# Minibinder substitutions against an Azospirillum YceI-like protein

The target is a lipid/polyisoprenoid-binding YceI-like domain-containing protein from Azospirillum.

Target sequence: MERRSLWRTLALLIATTGFAPELAYGKDRVVGWRLESDGAGYCLLLSEYRIDGRPEIDAAIAMTVTGDFRTFRLHVFRADFDLSIGAVYDVVVSIDRRWTGQGIVEVPVPDIFNLGLPLTRDLLDALMRGSSLSVHGRRSTVSIMLSGTSKAIPALLDCVAGRPGRPGINPFDAETGAGDMM

Starting minibinder: DKDEIEEFLFVFQVFMKRFLKEYKEIMKDDGDDGDSEEKKRRLKRFLRLFQIFRVIIKEFIESE

Folding the sequences together gives this model.
């Protein structure tokens, strides 16, 4: 029964090989956000902001959109989380005073939760124009800064649309004629 | 489903890369008069990364 030790060793190798993903990851930097791509069809925005302006709380925040453009996900790591693995929560999400909706939170590991929201035009507009997104749980609220998303989220959507094996049309691109200069 | 798992693995890989970069910076700061409380915080964050990693390995093994 050495299989479990082998899997732990393989998982360590997978994690450490993430040290040098030079070819798989283009780096497009937007103020407050960094676009990451694995070159195999997954794109994400990595936040450069700190949660709540509290430098003592380590956090990482990422945004993703599914390849069918139907689901927006927010991924939140905090070192002080102690969440139950496999837990699923219905939550209320608000973006300033301009948008509110219901979402589903899932817990893959104790320090990370994933929030899923239906990606609609209203949500997209709120994400790009808002200042703060809040996830309201029963006992606590987690808030993140949205500054810079007006440019970062379109870049994420374009990355998803350029996904290998599924060259898609970003359904949220509005036809603007000769471009933004008019 | 499979796409959701693959997406999460990519997200986790990016988070790990960020925190491993912070660990490498801690190791470089041994020669500087850096803030020892900041070094402790960075070390604690890295140790949390290992704890998260062990949980992921356990879940991956058990999902076979």
């Amino acid at each position: 029964m050495e299989r479990r030790s082998l899997w732990r060793t393989l998982a360590l190798l997978i994690a450490t090989t993430g040290f040098a993903p030079e070819l798989a990851y283009g780096k497009d930097r937007v103020v407050g956000w960094r676009l990451e791509s694995d070159g195999a069809g997954y794109c994400l925005l990595l936040s450069e902001y700190r949660i709540d302006g509290r430098p003592e709380i380590d956090a990482a925040i990422a945004m993703t959109v599914t390849g069918d453009f139907r689901t927006f996900r927010l991924h939140v790591f905090r070192a002080d989380f102690d969440l139950s693995i496999g837990a699923v929560y219905d939550v209320v999400v608000s973006i300033d005073r301009r948008w509110t909706g219901q979402g589903i939170v899932e817990v893959p590991v104790p320090d990370i939760f994933n929030l899923g929201l239906p990606l609609t035009r209203d949500l997209l507009d709120a994400l790009m124009r808002g200042s703060s997104l809040s996830v309201h749980g029963r006992r606590s609220t987690v808030s993140i800064m949205l500054s810079g998303t007006s440019k970062a989220i379109p870049a994420l959507l374009d990355c998803v649309a350029g996904r290998p094996g599924r060259p898609g049309i970003n359904p949220f691109d509005a036809e603007t004629g000769a471009g933004d200069m008019m | 489903d499979k796409d959701e798992i693959e997406e999460f693995l990519f997200v986790f890989q990016v988070f790990m890369k960020r925190f491993l970069k912070e660990y490498k910076e801690i190791m470089k700061d041994d020669g500087d008069d850096g803030d020892s409380e900041e070094k402790k915080r960075r070390l604690k964050r890295f140790l949390r990364l290992f704890q998260i990693f062990r949980v992921i390995i356990k879940e991956f093994i058990e999902s076979e």

All structures and binding effects described here were predicted by computation, and none was measured.

## 1. F12M and R45I

Together, F12M and R45I were predicted to stabilize the complex greatly, and this mutant became the reference.

In the binder's second helix, Arg45 had formed a salt bridge with target Asp58. Ile45 stayed against Asp58 and also met Phe77 and Ala79, while binder Arg41 took over the bridge in a shifted pose. The binder may thus have gained nonpolar contact while keeping its charge pairing. In the first helix, Met12 only grazed target Ile112, where Phe12 had rested. Neither substitution was tested alone.

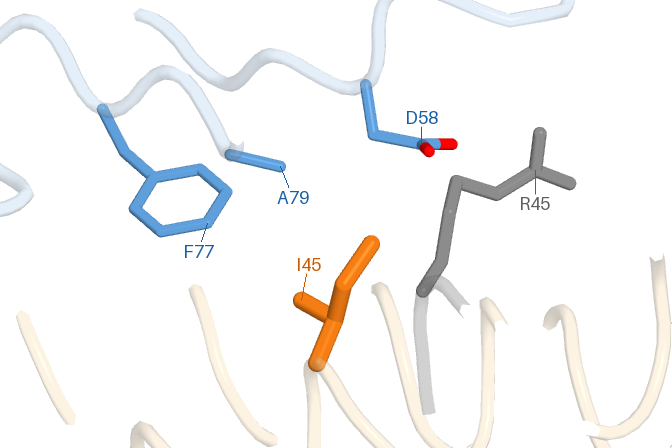
R45I beside target Asp58, Phe77 and Ala79, with the old side chain gray, the new one orange and target residues blue. Here and below, any dashes link polar atoms that lie close in one sampled model; only those that persist from model to model count as bonds in the text.

## 2. E22N, L43E and F50Y

Against the reference, the predicted binding outcome for E22N, L43E and F50Y was a large loss.

None of the original side chains had a steady target contact, and of the replacements only Asn22 brushed target Glu48 and Asp58. The pose moved, costing binder Lys17 its salt bridge to target Glu36, although binder Arg18 found bridges to Glu48 and Asp58. These contacts did not explain so large a drop.

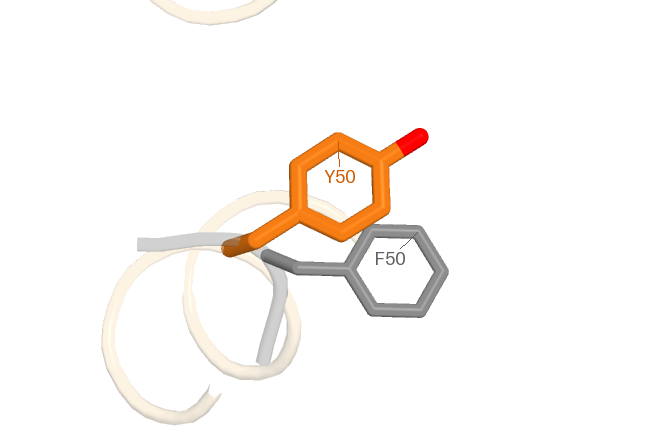
F50Y, with the old binder laid onto the new pose and no target residue close enough to draw.

## 3. E7L, V11Y and R48S

The E7L, V11Y and R48S mutant's affinity was estimated to be far below the reference's, with no reliable placement on the target.

Binder Glu7 had hydrogen-bonded to target Thr64 and paired with Arg73, while binder Arg48 had paired with target Asp111. Leucine and serine cannot form those salt bridges. Tyrosine may also have been too bulky for the spot binder Val11 occupied against target Leu44 and His75.

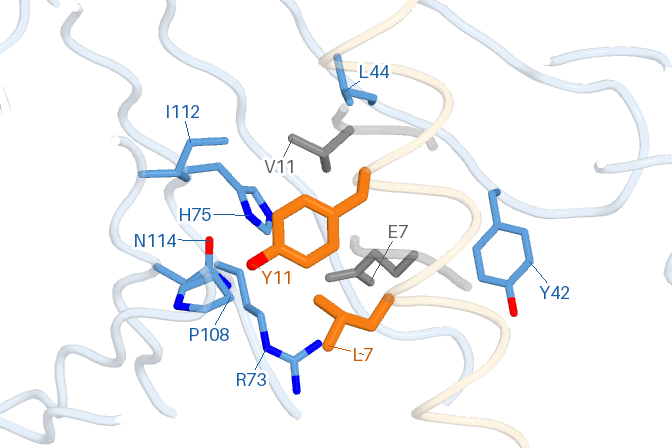
E7L and V11Y laid onto the earlier pose, near target residues including Tyr42, Leu44, Arg73 and His75.

## 4. E4F, V11L and R42W

E4F, V11L and R42W were predicted to destabilize the complex severely, leaving its arrangement uncertain.

Phenylalanine removed the charge that had paired binder Glu4 with target Arg73, whereas binder Arg42 had only skimmed target Asp58. Val11 was again enlarged, which suggested limited room over the target's strands, though the accompanying substitutions could have been responsible.

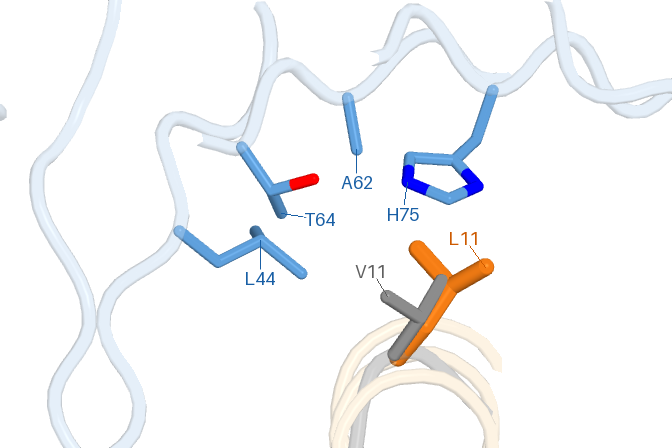
V11L among target Leu44, Ala62, Thr64 and His75.

## 5. E4D and K17E

For E4D with K17E, the computed binding outcome was a wash, and the reference stayed.

The binder's shorter Asp4 still formed the salt bridge to target Arg73. Reversing the charge at binder position 17 removed the bridge to target Glu36, and in the shifted pose binder Phe50 met target Ile14. The Glu36 pairing therefore looked dispensable, unless other changes offset its loss.

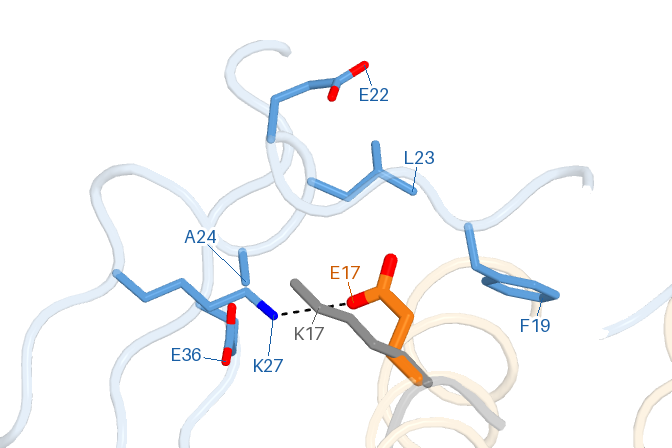
K17E with nearby target residues, including Glu22, Lys27 and Glu36.

## 6. F8Y and L20A

The estimated affinity of the F8Y and L20A mutant fell well short of the reference's.

Binder Phe8 had lain against target Pro108, Val109 and Ile112, but Tyr8 kept only Pro108 as the pose shifted. The added hydroxyl may have suited this nonpolar patch poorly. Ala20 also gave up the faint contact between binder Leu20 and target Ile14.

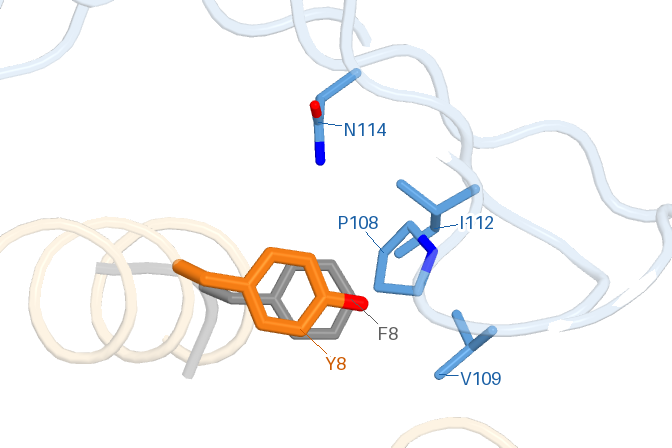
F8Y beside target Pro108, Val109, Ile112 and Asn114.

## 7. F19H, E38I and F60I

In the model, F19H, E38I and F60I strongly destabilized the complex.

Binder Phe19 had covered target Ala60 and Phe77, while the smaller, more polar His19 merely grazed Ile57. Binder Ile38 gained contact with target Pro55, and binder position 60 had no lasting contact before or after. Losing the aromatic packing at position 19 was a plausible cause.

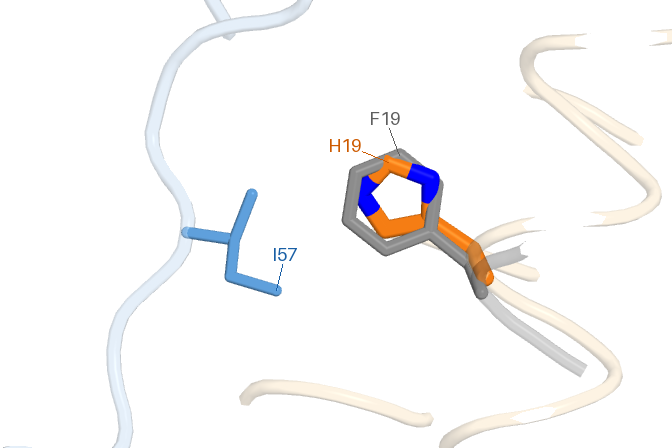
F19H near target Ile57, with the old binder laid onto the new pose.

## 8. D3E and E64K

The predicted result of D3E and E64K was a large loss in binding relative to the reference.

Binder Glu3, like Asp3, scarcely reached target Tyr42, and Lys64 removed a possible repulsion from target Glu2. Yet the pose shifted, separating binder Phe15 from target His75 and binder Phe19 from target Ala60. Why these terminal substitutions would do that was unclear.

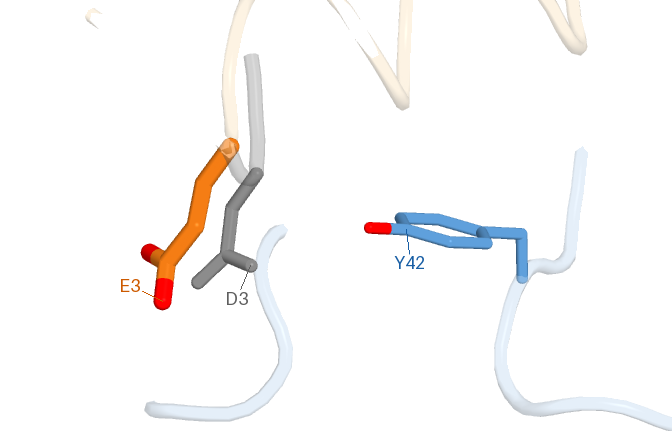
D3E next to target Tyr42.

## 9. F15S and R41Q

With F15S and R41Q, affinity was estimated to be much lower than the reference's, and no dependable binding mode emerged.

Binder Phe15 had sat at the heart of the interface, against the target's strand residues Leu46, Ala60, Ile61, Ala62, His75, Phe77 and Ile112. A small, polar serine would leave much of that surface uncovered. Glutamine also removed the charge that had linked binder Arg41 to target Asp58.

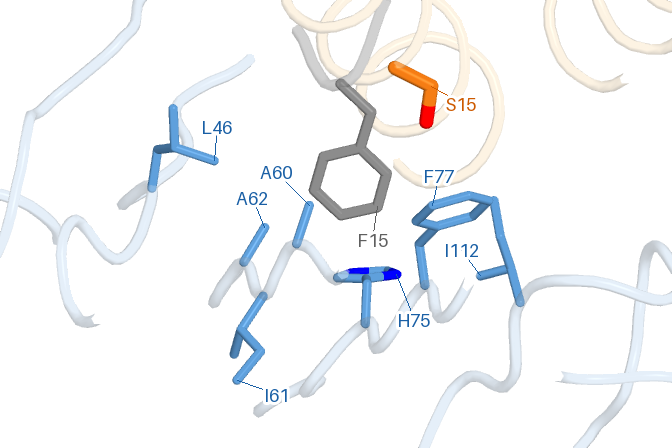
F15S laid onto the earlier pose, among target residues including Leu46, Ala62, His75 and Phe77.

## 10. F10Y and E64P

F10Y with E64P was predicted to destabilize the complex sharply, and the binder could not be placed with confidence.

Binder Phe10 had nestled against target Glu36 through Asp38 and Tyr42 through Leu44, where even an extra hydroxyl might not fit. However, changing binder Glu64, near target Glu2, had already accompanied a large drop, so the tyrosine could not be singled out.

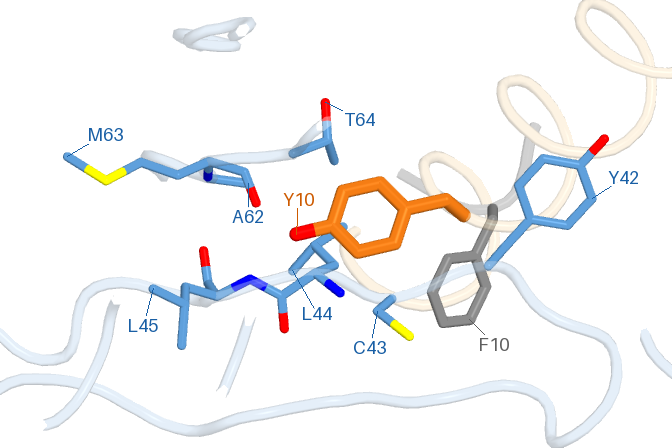
F10Y laid onto the earlier pose, near target residues including Tyr42, Cys43 and Leu44.

## 11. E6P, F15V and L20F

Compared with the reference, E6P, F15V and L20F brought a heavy predicted loss in binding and no trustworthy pose.

Binder Glu6 had hydrogen-bonded to target Tyr42 and paired with Arg4. Proline can do neither and tends to disrupt helices. Valine, though nonpolar, was probably too small to replace Phe15, as serine had been. Phe20 added bulk where the binder had only brushed target Ile14.

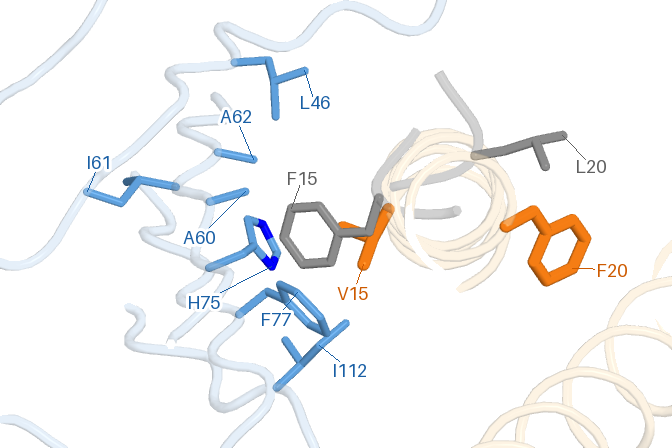
F15V and L20F, with target residues including Leu46, Ala60, His75 and Phe77.

## 12. F8M and R48K

The F8M and R48K mutant's computed affinity was far lower than the reference's, and its position on the target was unresolved.

Both substitutions were conservative. Still, methionine lacks the flat ring that binder Phe8 had set against target Pro108, Val109 and Ile112. Lysine keeps the charge of binder Arg48 but lacks its broad guanidinium group, which may have mattered at target Asp111.

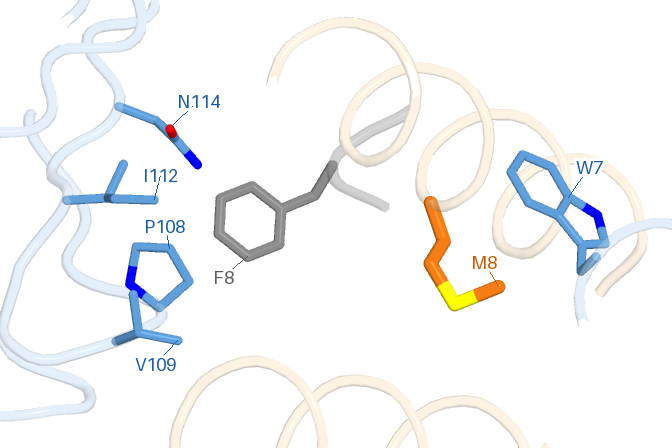
F8M laid onto the earlier pose, near target residues including Pro108, Val109 and Ile112.

## 13. E4Q and F19M

E4Q and F19M were expected to destabilize the complex, clearly but not drastically.

Binder Gln4 traded the salt bridge to target Arg73 for a hydrogen bond to Glu106. Binder Met19 kept target Phe77 but lost Ala60. Either the missing charge or the reduced nonpolar coverage could have contributed.

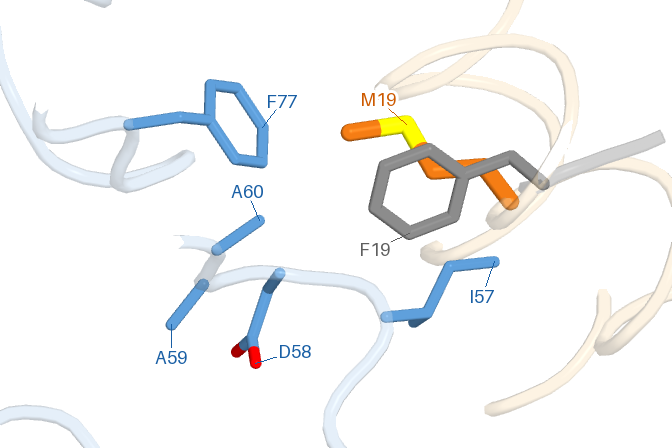
F19M beside target residues including Asp58, Ala60 and Phe77.

## 14. F10N and L20D

The modelled binding outcome for F10N and L20D was a steep loss against the reference, with no convincing docked structure.

Asparagine could hardly fill the site of binder Phe10 beside target Tyr42 and Leu44, and aspartate put a charge where binder Leu20 had grazed target Ile14. Taken with F10Y, this hinted that position 10 needed both the size and the nonpolar character of phenylalanine.

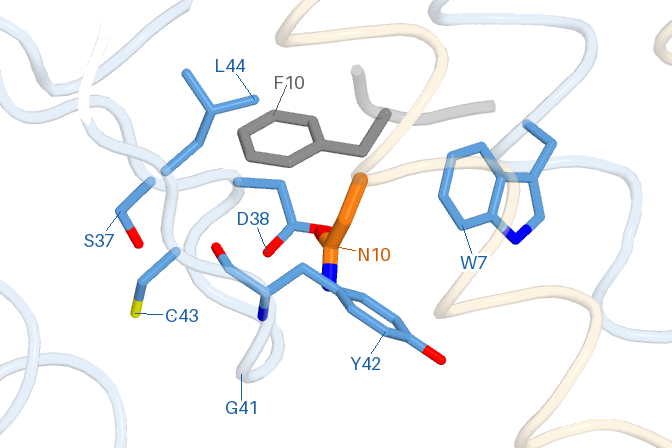
F10N laid onto the earlier pose, near target residues including Ser37, Asp38, Tyr42 and Leu44.

## 15. K2L and F19Y

Affinity for the K2L and F19Y mutant was estimated to be far weaker than for the reference.

Binder position 2 stayed out of regular contact. Binder Tyr19 retained target Ala60 and Phe77 and added a hydrogen bond to the Ala59 backbone, while binder Ile45 lost target Ala79 as the pose moved. The contacts did not account for the drop, and they showed that covering Ala60 and Phe77 was not enough.

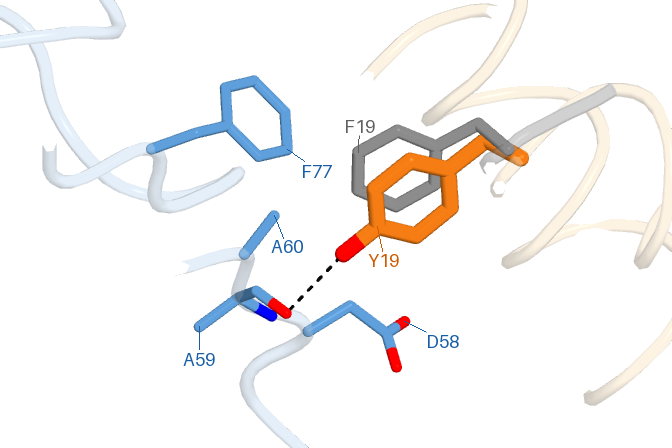
F19Y with target Asp58, Ala59, Ala60 and Phe77.

## 16. R42T, I52N and F53Y

R42T, I52N and F53Y were predicted to stabilize the complex, and this mutant became the new reference.

All three lay in the binder's second helix. Thr42 dropped a marginal contact with target Asp58, Asn52 stayed against target Val109 as isoleucine had, and position 53 made no persistent contact either way. In the adjusted pose, binder Phe8 reached target Asn114 and binder Met12 settled onto target Ile112. The gain may have come from this reseating, but no single substitution could be credited.

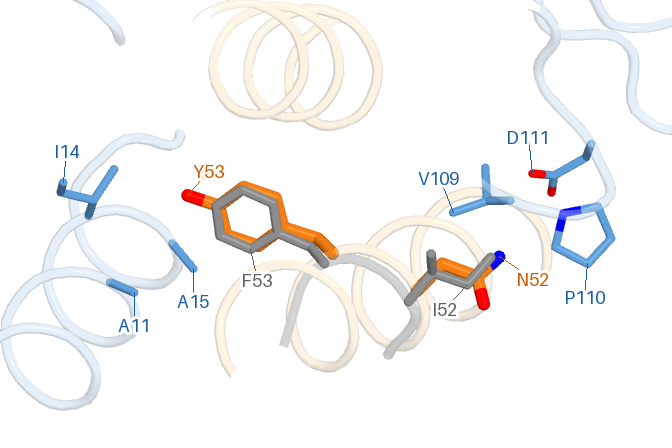
I52N and F53Y, with target residues including Val109, Pro110 and Asp111.

## The best design and what the target wants

The best design carried F12M, R42T, R45I, I52N and F53Y. It was predicted to bind far better than the start, with a confidently modelled interface.

Final minibinder: DKDEIEEFLFVMQVFMKRFLKEYKEIMKDDGDDGDSEEKKRTLKIFLRLFQNYRVIIKEFIESE

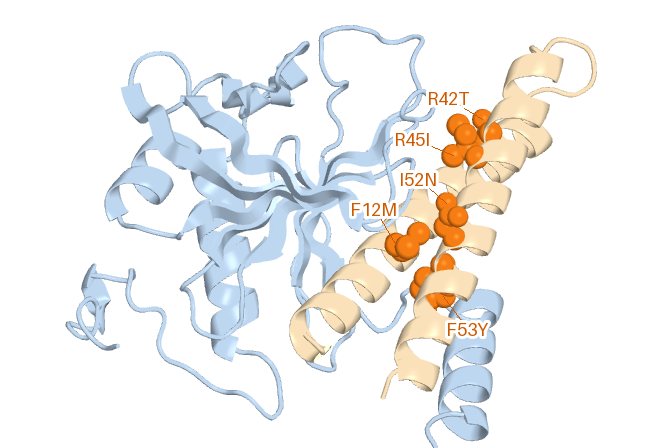
The final complex, with the target pale blue, the binder pale orange and side chains that differ from the start as orange spheres.

The predictions favored a nonpolar helix face laid across the target's strands and neighboring loops. On the binder, that meant Phe15 at the center, Phe10 by target Tyr42 and Leu44, Phe8 by target Pro108, Val109 and Ile112, Phe19 by target Ala60 and Phe77, and a compact Val11 by target His75. The second helix added nonpolar Ile45 against target Phe77 and Ala79.

Around this core, the favored designs had acidic side chains at binder positions 4 and 7 near target Arg73, Glu6 hydrogen-bonded to target Tyr42, and Arg41 and Arg48 paired with target Asp58 and Asp111.

The predictions argued against shrinking those phenylalanines or turning them into tyrosines, enlarging Val11, removing those charges, or putting proline in the first helix. Because substitutions always came in groups, these preferences remain inferences, and even changes at the edge of the interface sometimes brought large predicted losses.